# A nanobody against a protease inhibitor domain, step by step

The target is the inhibitor I9 domain of subtilisin-like protease 9 from Arthroderma otae.

Target sequence: SYIVVMKGAVTEAEFKDHQVWASRIHRRSKRDGAADGLDGLKTTFDFQGFKAYCGTFDKESIERITRSSDVDYVEADRVVKM

Starting nanobody, numbered sequentially along the chain: QVQLQESGGGLVQAGGSLRLSCTTSGLTFRSFVVSWFRQAPGEEREFVGAIMWVRGITDYADSVKGRFTISRDNAKNTFYLQMNSLKTEDTAVYYCAAGNIFGFRRPESQDYWGQGTQVTVSS

In silico complex, binder last:
């Protein structure tokens, strides 16, 4: 599971376009068999201009998402360092 | 290992102020939220307020808005709950908790909890 955080300047329309694009990447990967058992984009968050979503993506898909110019950073959900 | 420890609880008269601390260790992911909850005897844990690490965005329950303020000290890995204009209804055990941004208001969505600190507000 991953959390994808959008850059601060990303607009509502750009966020929606990104979500469509990210969902399309997942559907393509699922058809290819690389994302079996994964759901893609699951939940969005938009609070006081902070835009983010979470989802389950295969490694190739999340790497493509991370390279998007609209994305600030990507993080594995609940990553803990000691 | 992630650890959270509250301190600063005690007895205070109504109208008074108290500052609670939540000292953290092991929190390394960027998208975490530190949330404060409280629980009075016989009640469920209630959301008080939260601060999102990445951009310092805060949120508060309506019952404390304008009276309570959450802040952080990055140098000490410490988060504060400043409680002003305290009422007897604020009497509870206060907990700090940490989780991600998607369920920060819900007790059941928190990944880590402190042990709690008692706050008692006398009339």
């Amino acid at each position: 599971s991953y959390i994808v955080v959008m850059k601060g300047a990303v607009t509502e329309a750009e966020f929606k376009d990104h979500q469509v694009w990210a969902s399309r990447i997942h559907r393509r990967s699922k058809r290819d068999g690389a994302a079996d058992g994964l759901d893609g984009l699951k939940t969005t968050f938009d609070f006081q201009g902070f835009k983010a979503y979470c989802g389950t993506f295969d490694k190739e898909s999340i790497e493509r998402i991370t390279r998007s110019s609209d994305v600030d950073y990507v993080e594995a959900d609940r990553v803990v360092k000691m | 290992q992630v650890q959270l420890q509250e301190s600063g609880g005690g007895l205070v008269q109504a109208g008074g102020s108290l500052r609670l601390s939540c000292t953290t260790s092991g929190l390394t992911f960027r998208s975490f939220v530190v949330s404060w909850f409280r629980q009075a005897p016989g009640e469920e844990r209630e959301f008080v307020g939260a601060i999102m690490w990445v951009r310092g965005i805060t949120d508060y329950a309506d019952s404390v808005k304008g009276r309570f303020t959450i802040s952080r000290d990055n140098a000490k890995n410490t988060f504060y709950l400043q409680m002003n204009s305290l009422k007897t209804e604020d009497t509870a055990v206060y907990y700090c908790a940490a989780g991600n941004i998607f369920g920060f208001r819900r007790p059941e969505s928190q990944d880590y909890w402190g042990q709690g600190t008692q706050v008692t507000v006398s009339s």

Structures and binding changes alike come from computation, with a model judging each predicted interface; nothing here is measured.

## Step 1

Is predicted binding gained or reduced with asparagine in place of Ser31, in CDR1 of the starting design?

Result: Reduced, the model predicts, so the starting design stays the current lead. Ser31 packs against the target's Ile3 and hydrogen-bonds to its Tyr73 and Glu75. Asn31 keeps all of this and adds packing on Tyr73. The losses are elsewhere: the binder's Gln1 leaves the target's Met82, and its Val54 leaves Tyr73. Perhaps the larger side chain disturbs its neighbours, but the contacts at position 31 alone don't explain the drop.

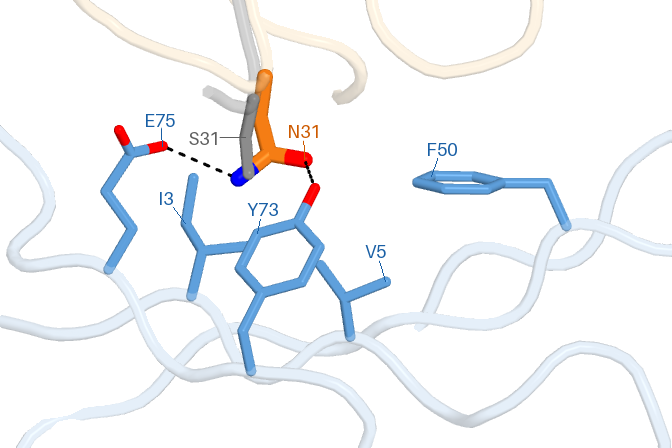
Asparagine in place of Ser31, with the old side chain in gray, the new one in orange and target residues including Ile3, Tyr73 and Glu75 in blue. In every panel, a dashed line is a polar contact in that particular model; the text goes by what most predictions agree on, which may be fewer bonds.

## Step 2

Would the current lead bind the target less well with two CDR2 replacements, glycine in place of Arg55 and asparagine in place of Ile57?

Result: Yes, far less well by prediction, and neither is kept. Arg55 forms a salt bridge with the target's Asp72, hydrogen-bonds to the backbone of Met6 and packs on Phe50; Gly55 has no steady contact. Ile57 packs on Phe47, Gln48 and Phe50, which Asn57 only grazes. A likely reason is the joint loss of a charge pair and of greasy packing, though this step cannot say which matters more.

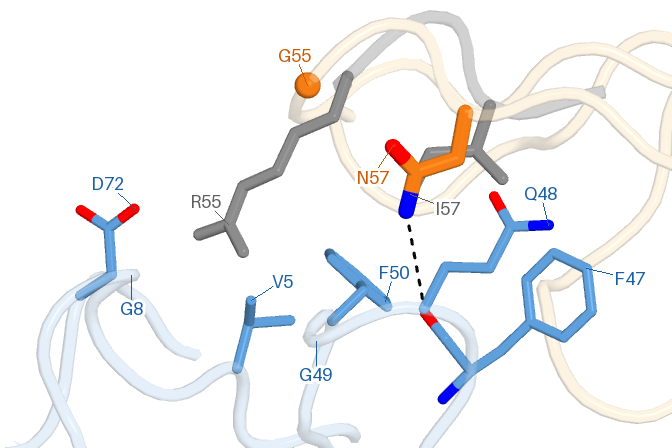
Glycine in place of Arg55 and asparagine in place of Ile57, near the target's Phe47, Gln48, Phe50 and Asp72.

## Step 3

Could threonine in place of Ser31 (CDR1), together with proline in place of Val54 (CDR2), boost the binder's affinity for the target?

Result: Yes, it is predicted to boost binding, and both replacements join the current lead. Thr31 keeps the hydrogen bonds to the target's Tyr73 and Glu75 but loses steady packing on Ile3. Pro54 packs on Phe50, where Val54 packed on Tyr73. The binder's Phe102 gains Thr44, while its Ile101 loses Phe50 and its Gln1 loses Met82. With gains and losses so mixed, the contacts don't explain the improvement, and neither replacement can claim it alone.

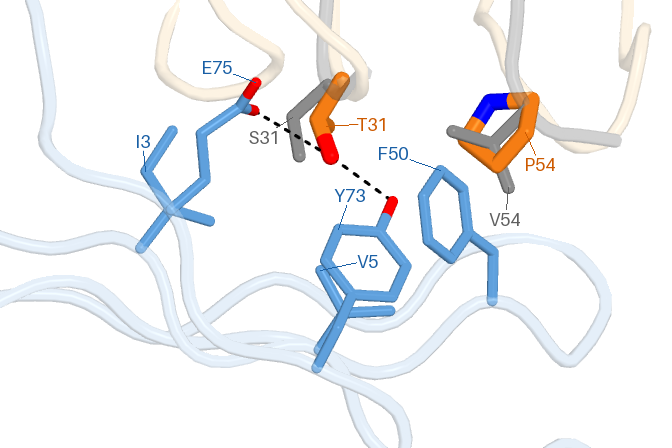
Threonine in place of Ser31 and proline in place of Val54, near the target's Ile3, Phe50, Tyr73 and Glu75.

## Step 4

Real talk: is methionine in place of Gln110, in CDR3, bad news for binding?

Result: No, good news: binding is predicted to rise, and Met110 is carried forward. Neither the old nor the new side chain holds a steady contact with the target. The gains are elsewhere in the binder: the backbone of Thr58 hydrogen-bonds to the target's Gln48, Ile101 packs on Phe50, and Phe102 packs on Ala52. The benefit therefore looks indirect, perhaps through a small shift in how the loops settle.

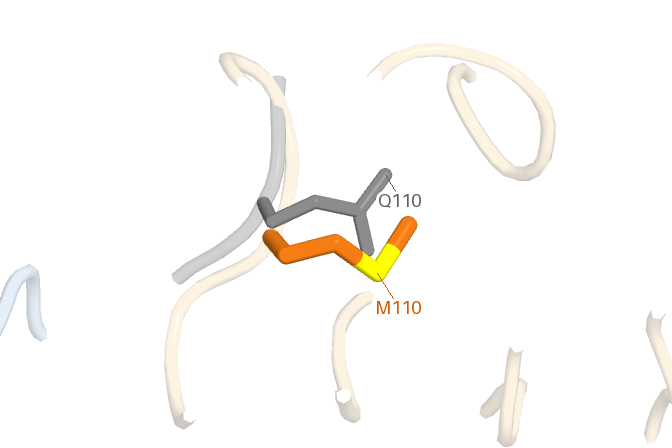
Methionine in place of Gln110, with no target residue close enough to be drawn.

## Step 5

Is predicted binding gained or reduced with two CDR3 replacements, glycine in place of Ile101 and histidine in place of Asp111?

Result: Reduced, and by a large margin in the model's view, so the current lead stands. Ile101 packs on the target's Phe45 and Phe50; Gly101 just brushes Phe45. His111 keeps Asp111's packing on Val79 but not on Val80. New contacts appear, with the binder's Asn100 hydrogen-bonding to Asp77 and its Phe104 packing on Phe47, yet they don't make up the difference. Losing a greasy side chain between two aromatic rings is a plausible cause, though the two replacements aren't separated.

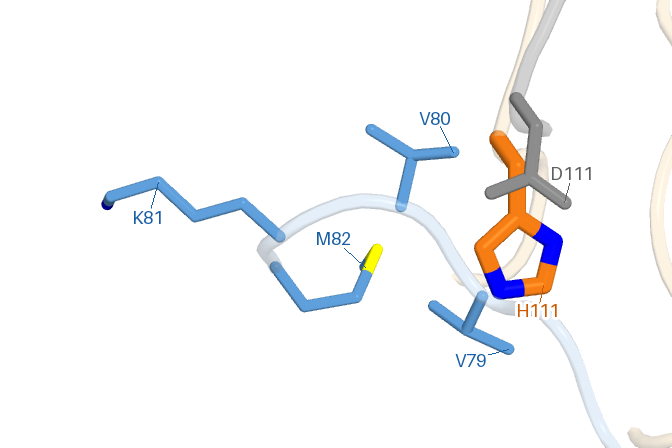
Histidine in place of Asp111, near the target's Val79, Val80, Lys81 and Met82.

## Step 6

Would the variant with glutamate in place of Ser109 and alanine in place of Asp111, both in CDR3, bind less well than the current lead?

Result: No, about as well by prediction, and the current lead is unchanged. Ser109 has only a marginal contact with the target's Lys81, and Glu109 makes no steady one despite its opposite charge. Asp111 packs on Val79 and Val80, whereas Ala111 has just a faint contact with Val79. This edge of the interface may contribute little, unless two opposing effects cancel.

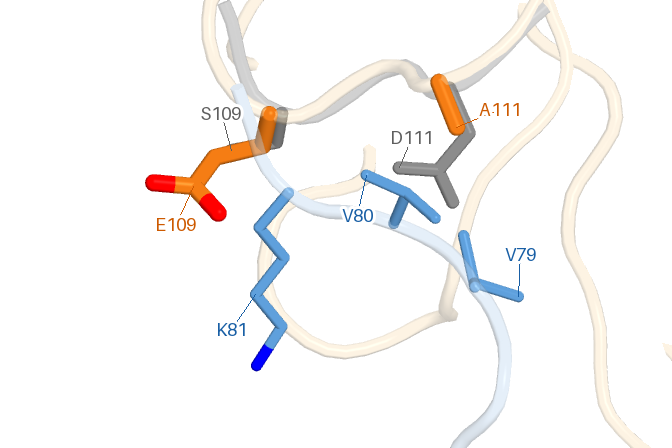
Alanine in place of Asp111 and glutamate in place of Ser109, near the target's Val79, Val80 and Lys81.

## Step 7

Could valine in place of Tyr112, at the end of CDR3, boost affinity for the target?

Result: No, binding is expected to stay level, and Tyr112 remains. In the starting design Tyr112 packed on the target's Val80, but in the current lead it has no steady contact, and neither does Val112. With no contact to lose, a smaller side chain probably costs little.

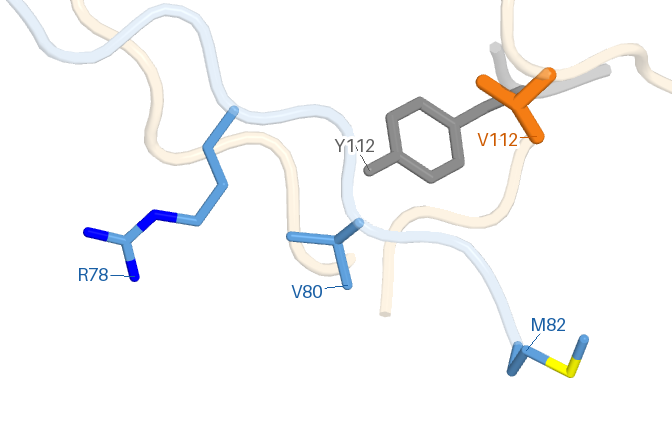
Valine in place of Tyr112, near the target's Arg78, Val80 and Met82.

## Step 8

Real talk: are tryptophan in place of Pro54 (CDR2) and phenylalanine in place of Ser109 (CDR3) bad news for binding?

Result: Yes, predicted binding suffers badly, and both are dropped. In the current lead Pro54 packs on the target's Phe50 and Tyr73; Trp54 keeps only Phe50. Phe109 gains packing on Lys81 and Met82, the binder's Phe29 gains Glu75, and its Asn100 gains a hydrogen bond to Asp77. Against that, Thr31 loses its hydrogen bond to Tyr73 and Phe102 loses Ala52. The weakened grip on Tyr73 may be what hurts, but the pair was tried together.

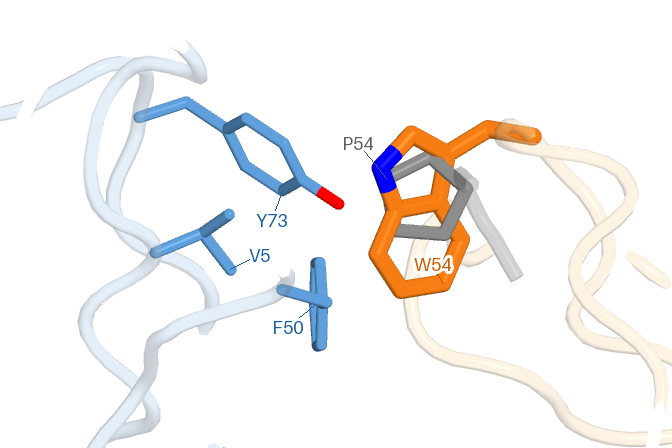
Tryptophan in place of Pro54, near the target's Val5, Phe50 and Tyr73.

## Step 9

Is predicted binding gained or reduced with isoleucine in place of Arg55, in CDR2?

Result: Reduced, according to the model, so Arg55 stays. Ile55 still packs on the target's Phe50 but loses both the salt bridge with Asp72 and the hydrogen bond to the backbone of Met6. The binder's Asp111 also leaves Val79. This replacement stands alone, so the drop can be tied to position 55: an uncharged side chain probably cannot replace arginine's pairing with an acid.

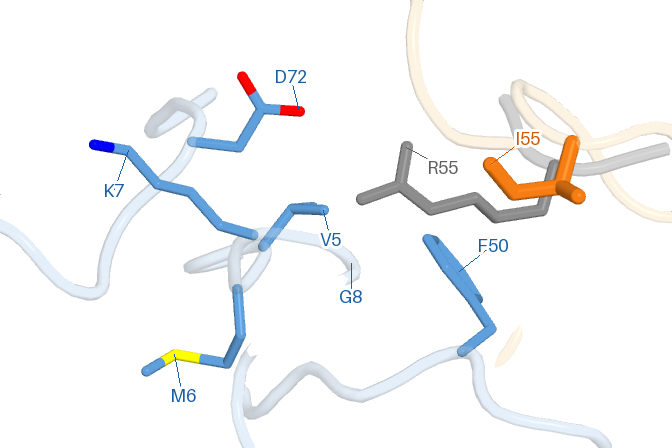
Isoleucine in place of Arg55, near the target's Met6, Phe50 and Asp72.

## Step 10

Would the variant with alanine in place of Pro54 (CDR2) and glycine in place of Ser109 (CDR3) bind the target less well than the current lead?

Result: Yes, far less well by prediction, and neither is kept. Ala54 packs on the target's Phe50 but not on Tyr73. Gly109 has the same faint contact with Lys81 that Ser109 had. Elsewhere, the binder's Thr31 again loses its hydrogen bond to Tyr73, and Phe102 loses Ala52. The loss around Tyr73 is again a possible reason, though the two replacements remain unseparated.

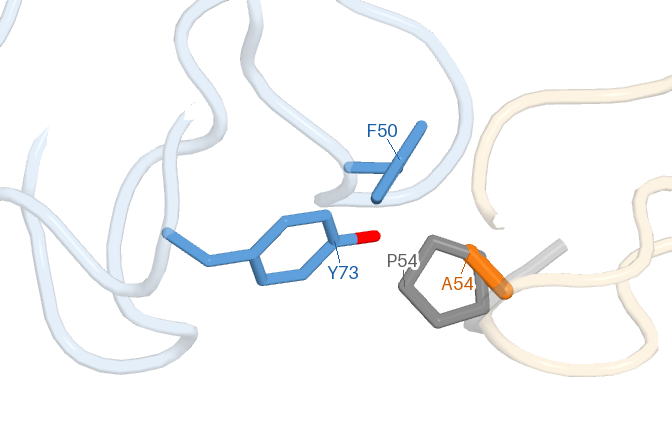
Alanine in place of Pro54, near the target's Phe50 and Tyr73.

## Step 11

Could proline in place of Ile57 (CDR2) and threonine in place of Ile101 (CDR3) boost the binder's affinity?

Result: No, they are predicted to reduce it greatly, and both isoleucines stay. Yet the contacts look the same: Pro57 still packs on the target's Phe47, Gln48 and Phe50, and Thr101 on Phe45 and Phe50. So the contacts don't explain the fall. Threonine's greater polarity may suit the aromatic surface less well, but that is only a guess.

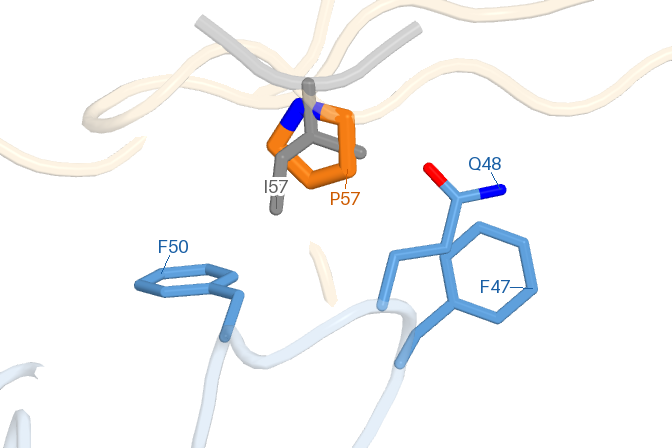
Proline in place of Ile57, near the target's Phe47, Gln48 and Phe50.

## Step 12

Real talk: are tyrosine in place of Phe29 (CDR1) and arginine in place of Asn100 (CDR3) bad news for binding?

Result: No, good news: predicted binding rises, and both join the current lead. Asn100 only skims the target's Asp77 and Val79, whereas Arg100 forms salt bridges with Glu75 and Asp77 and packs on Ile3. Tyr29 gives up packing on Arg78 for a slight contact with Glu75, and the binder's Asp111 loses Val79. A positive charge facing two acids is the likeliest source of the gain, although Tyr29's share is unknown.

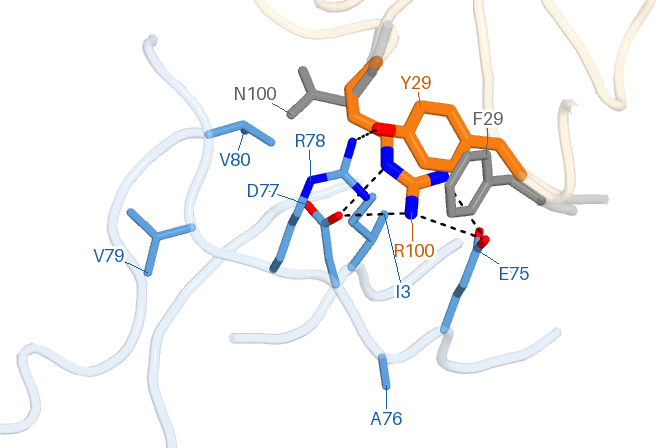
Arginine in place of Asn100 and tyrosine in place of Phe29, near the target's Ile3, Glu75, Asp77 and Arg78.

## Step 13

Is predicted binding gained or reduced with leucine in place of Thr58, in CDR2?

Result: Neither; the model has it about unchanged, and Thr58 stays. The backbone of Thr58 hydrogen-bonds to the target's Gln48. Leu58 loses that bond and lies only loosely against Phe47 and Gln48, while the binder's Thr31 stops packing on Ile3. These losses apparently carry little weight here.

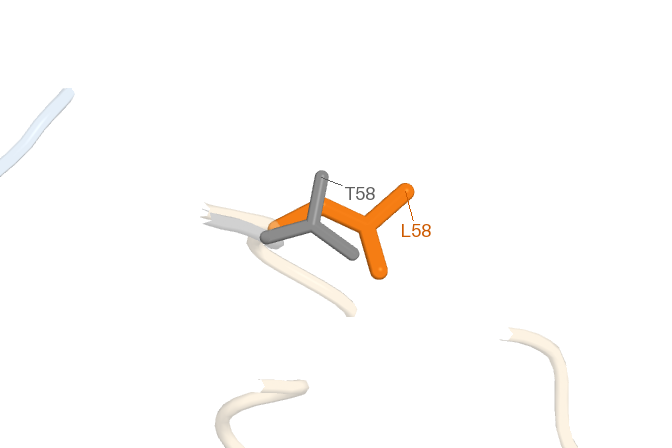
Leucine in place of Thr58, with no target residue close enough to be drawn.

## Step 14

Would the variant with leucine in place of Ile101 and tyrosine in place of Phe102, both in CDR3, bind less well than the current lead?

Result: Yes, less well by prediction, and both are set aside. Leu101 still packs on the target's Phe45 and Phe50. Tyr102 gains a hydrogen bond to the backbone of Cys54 but loses Tyr53. Tyr29 gains Val79, while the backbone of Thr58 loses Gln48. Arg100 loses its packing on Ile3 and its salt bridge with Glu75, which may be the costliest change.

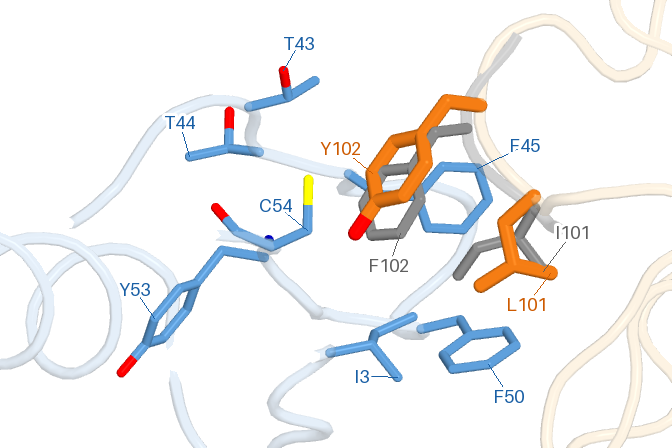
Tyrosine in place of Phe102 and leucine in place of Ile101, near the target's Phe45, Phe50, Tyr53 and Cys54.

## Step 15

Could alanine in place of Thr31 (CDR1) and proline in place of Ser109 (CDR3) boost affinity for the target?

Result: No, they are predicted to reduce it, and neither is kept. Thr31 packs on the target's Ile3 and Val5, and its side chain hydrogen-bonds to Tyr73 and Glu75. Ala31 keeps only backbone hydrogen bonds to those last two. Pro109 gains packing on Lys81 and Met82, without rescuing the pair. Alanine's lack of a polar group is a plausible cause.

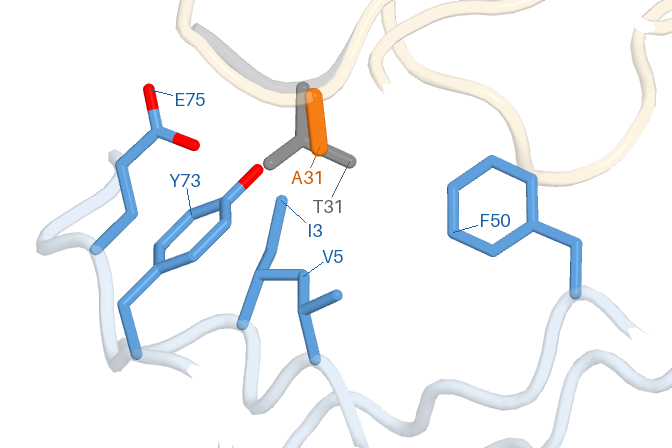
Alanine in place of Thr31, near the target's Ile3, Val5, Tyr73 and Glu75.

## Step 16

Real talk: is phenylalanine in place of Arg106, in CDR3, bad news for binding?

Result: No, it's neutral news: binding is predicted to hold level, and Arg106 stays. Neither side chain has a steady contact with the target, which probably explains why so large a change in charge and aromaticity matters so little.

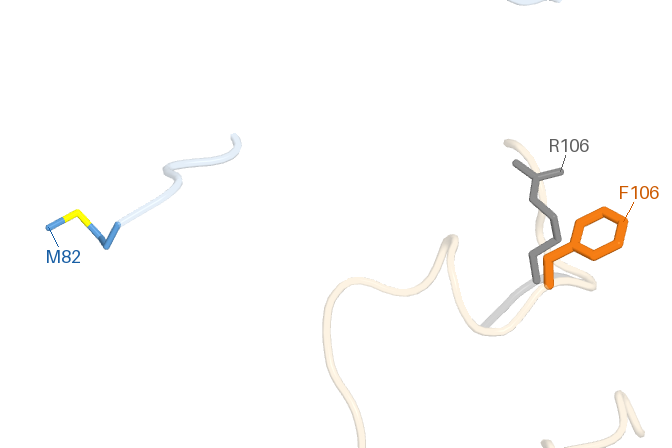
Phenylalanine in place of Arg106, near the target's Met82.

## Step 17

Is predicted binding gained or reduced with tyrosine in place of Arg30 (CDR1) and isoleucine in place of Phe102 (CDR3)?

Result: Reduced, in the model's estimate, so the current lead holds. Tyr30 keeps Arg30's packing on the target's Tyr73 and its backbone hydrogen bond to Glu75. Ile102 keeps Thr43, Phe45 and Cys54 but loses Ile3, Thr44 and Tyr53. Elsewhere, Thr31 loses Ile3, Pro54 loses Phe50, and the backbone of Thr58 loses Gln48. The smaller, non-aromatic side chain at 102 probably fills the site less well, though the pair was not split.

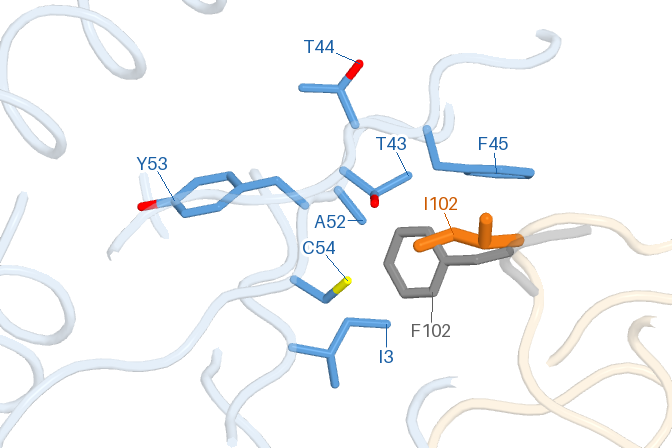
Isoleucine in place of Phe102, near the target's Ile3, Thr44, Phe45, Tyr53 and Cys54.

## The best design

The lead from Step 12 is the overall best, predicted to bind far better than the start. It carries Tyr29, Thr31, Pro54, Arg100 and Met110.

Final sequence: QVQLQESGGGLVQAGGSLRLSCTTSGLTYRTFVVSWFRQAPGEEREFVGAIMWPRGITDYADSVKGRFTISRDNAKNTFYLQMNSLKTEDTAVYYCAAGRIFGFRRPESMDYWGQGTQVTVSS

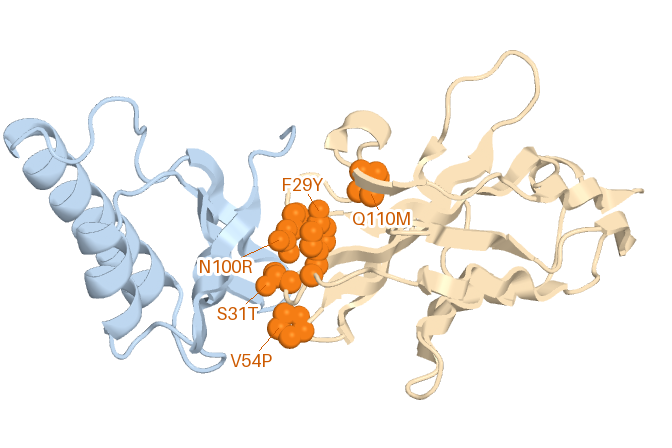
The whole final complex, with the target in pale blue, the binder in pale orange and the side chains that differ from the start as orange spheres.

## What this target wants from a binder

The predictions favor a binder that matches the target's two characters: an aromatic patch around Phe45, Phe47 and Phe50, and acids at Asp72, Glu75 and Asp77.

For the acids, position 55 needs arginine, the clearest lesson here because isoleucine alone weakened predicted binding. Arginine at 100 also looks valuable, though it arrived with Tyr29. At 31, a small side chain that can hydrogen-bond seems best: threonine came in with a gain, while asparagine alone, and alanine in a pair, did worse.

For the aromatic patch, isoleucine at 57 and 101 and phenylalanine at 102 are the safest choices. Every replacement there lowered predicted binding, but always in company, so their separate costs are unknown. Proline at 54 likewise outdid tryptophan and alanine, each tried with a change at 109.

Positions 58, 106 and 112 tolerated the single changes tried, so they offer freedom rather than grip. Position 110 shows that a residue without steady target contact can still help. What to avoid is removing the charge at 55, trimming or adding polarity to the greasy side chains at 57 and 101, and trusting a new contact at the edge, such as those at 109, to repay a loss in the centre.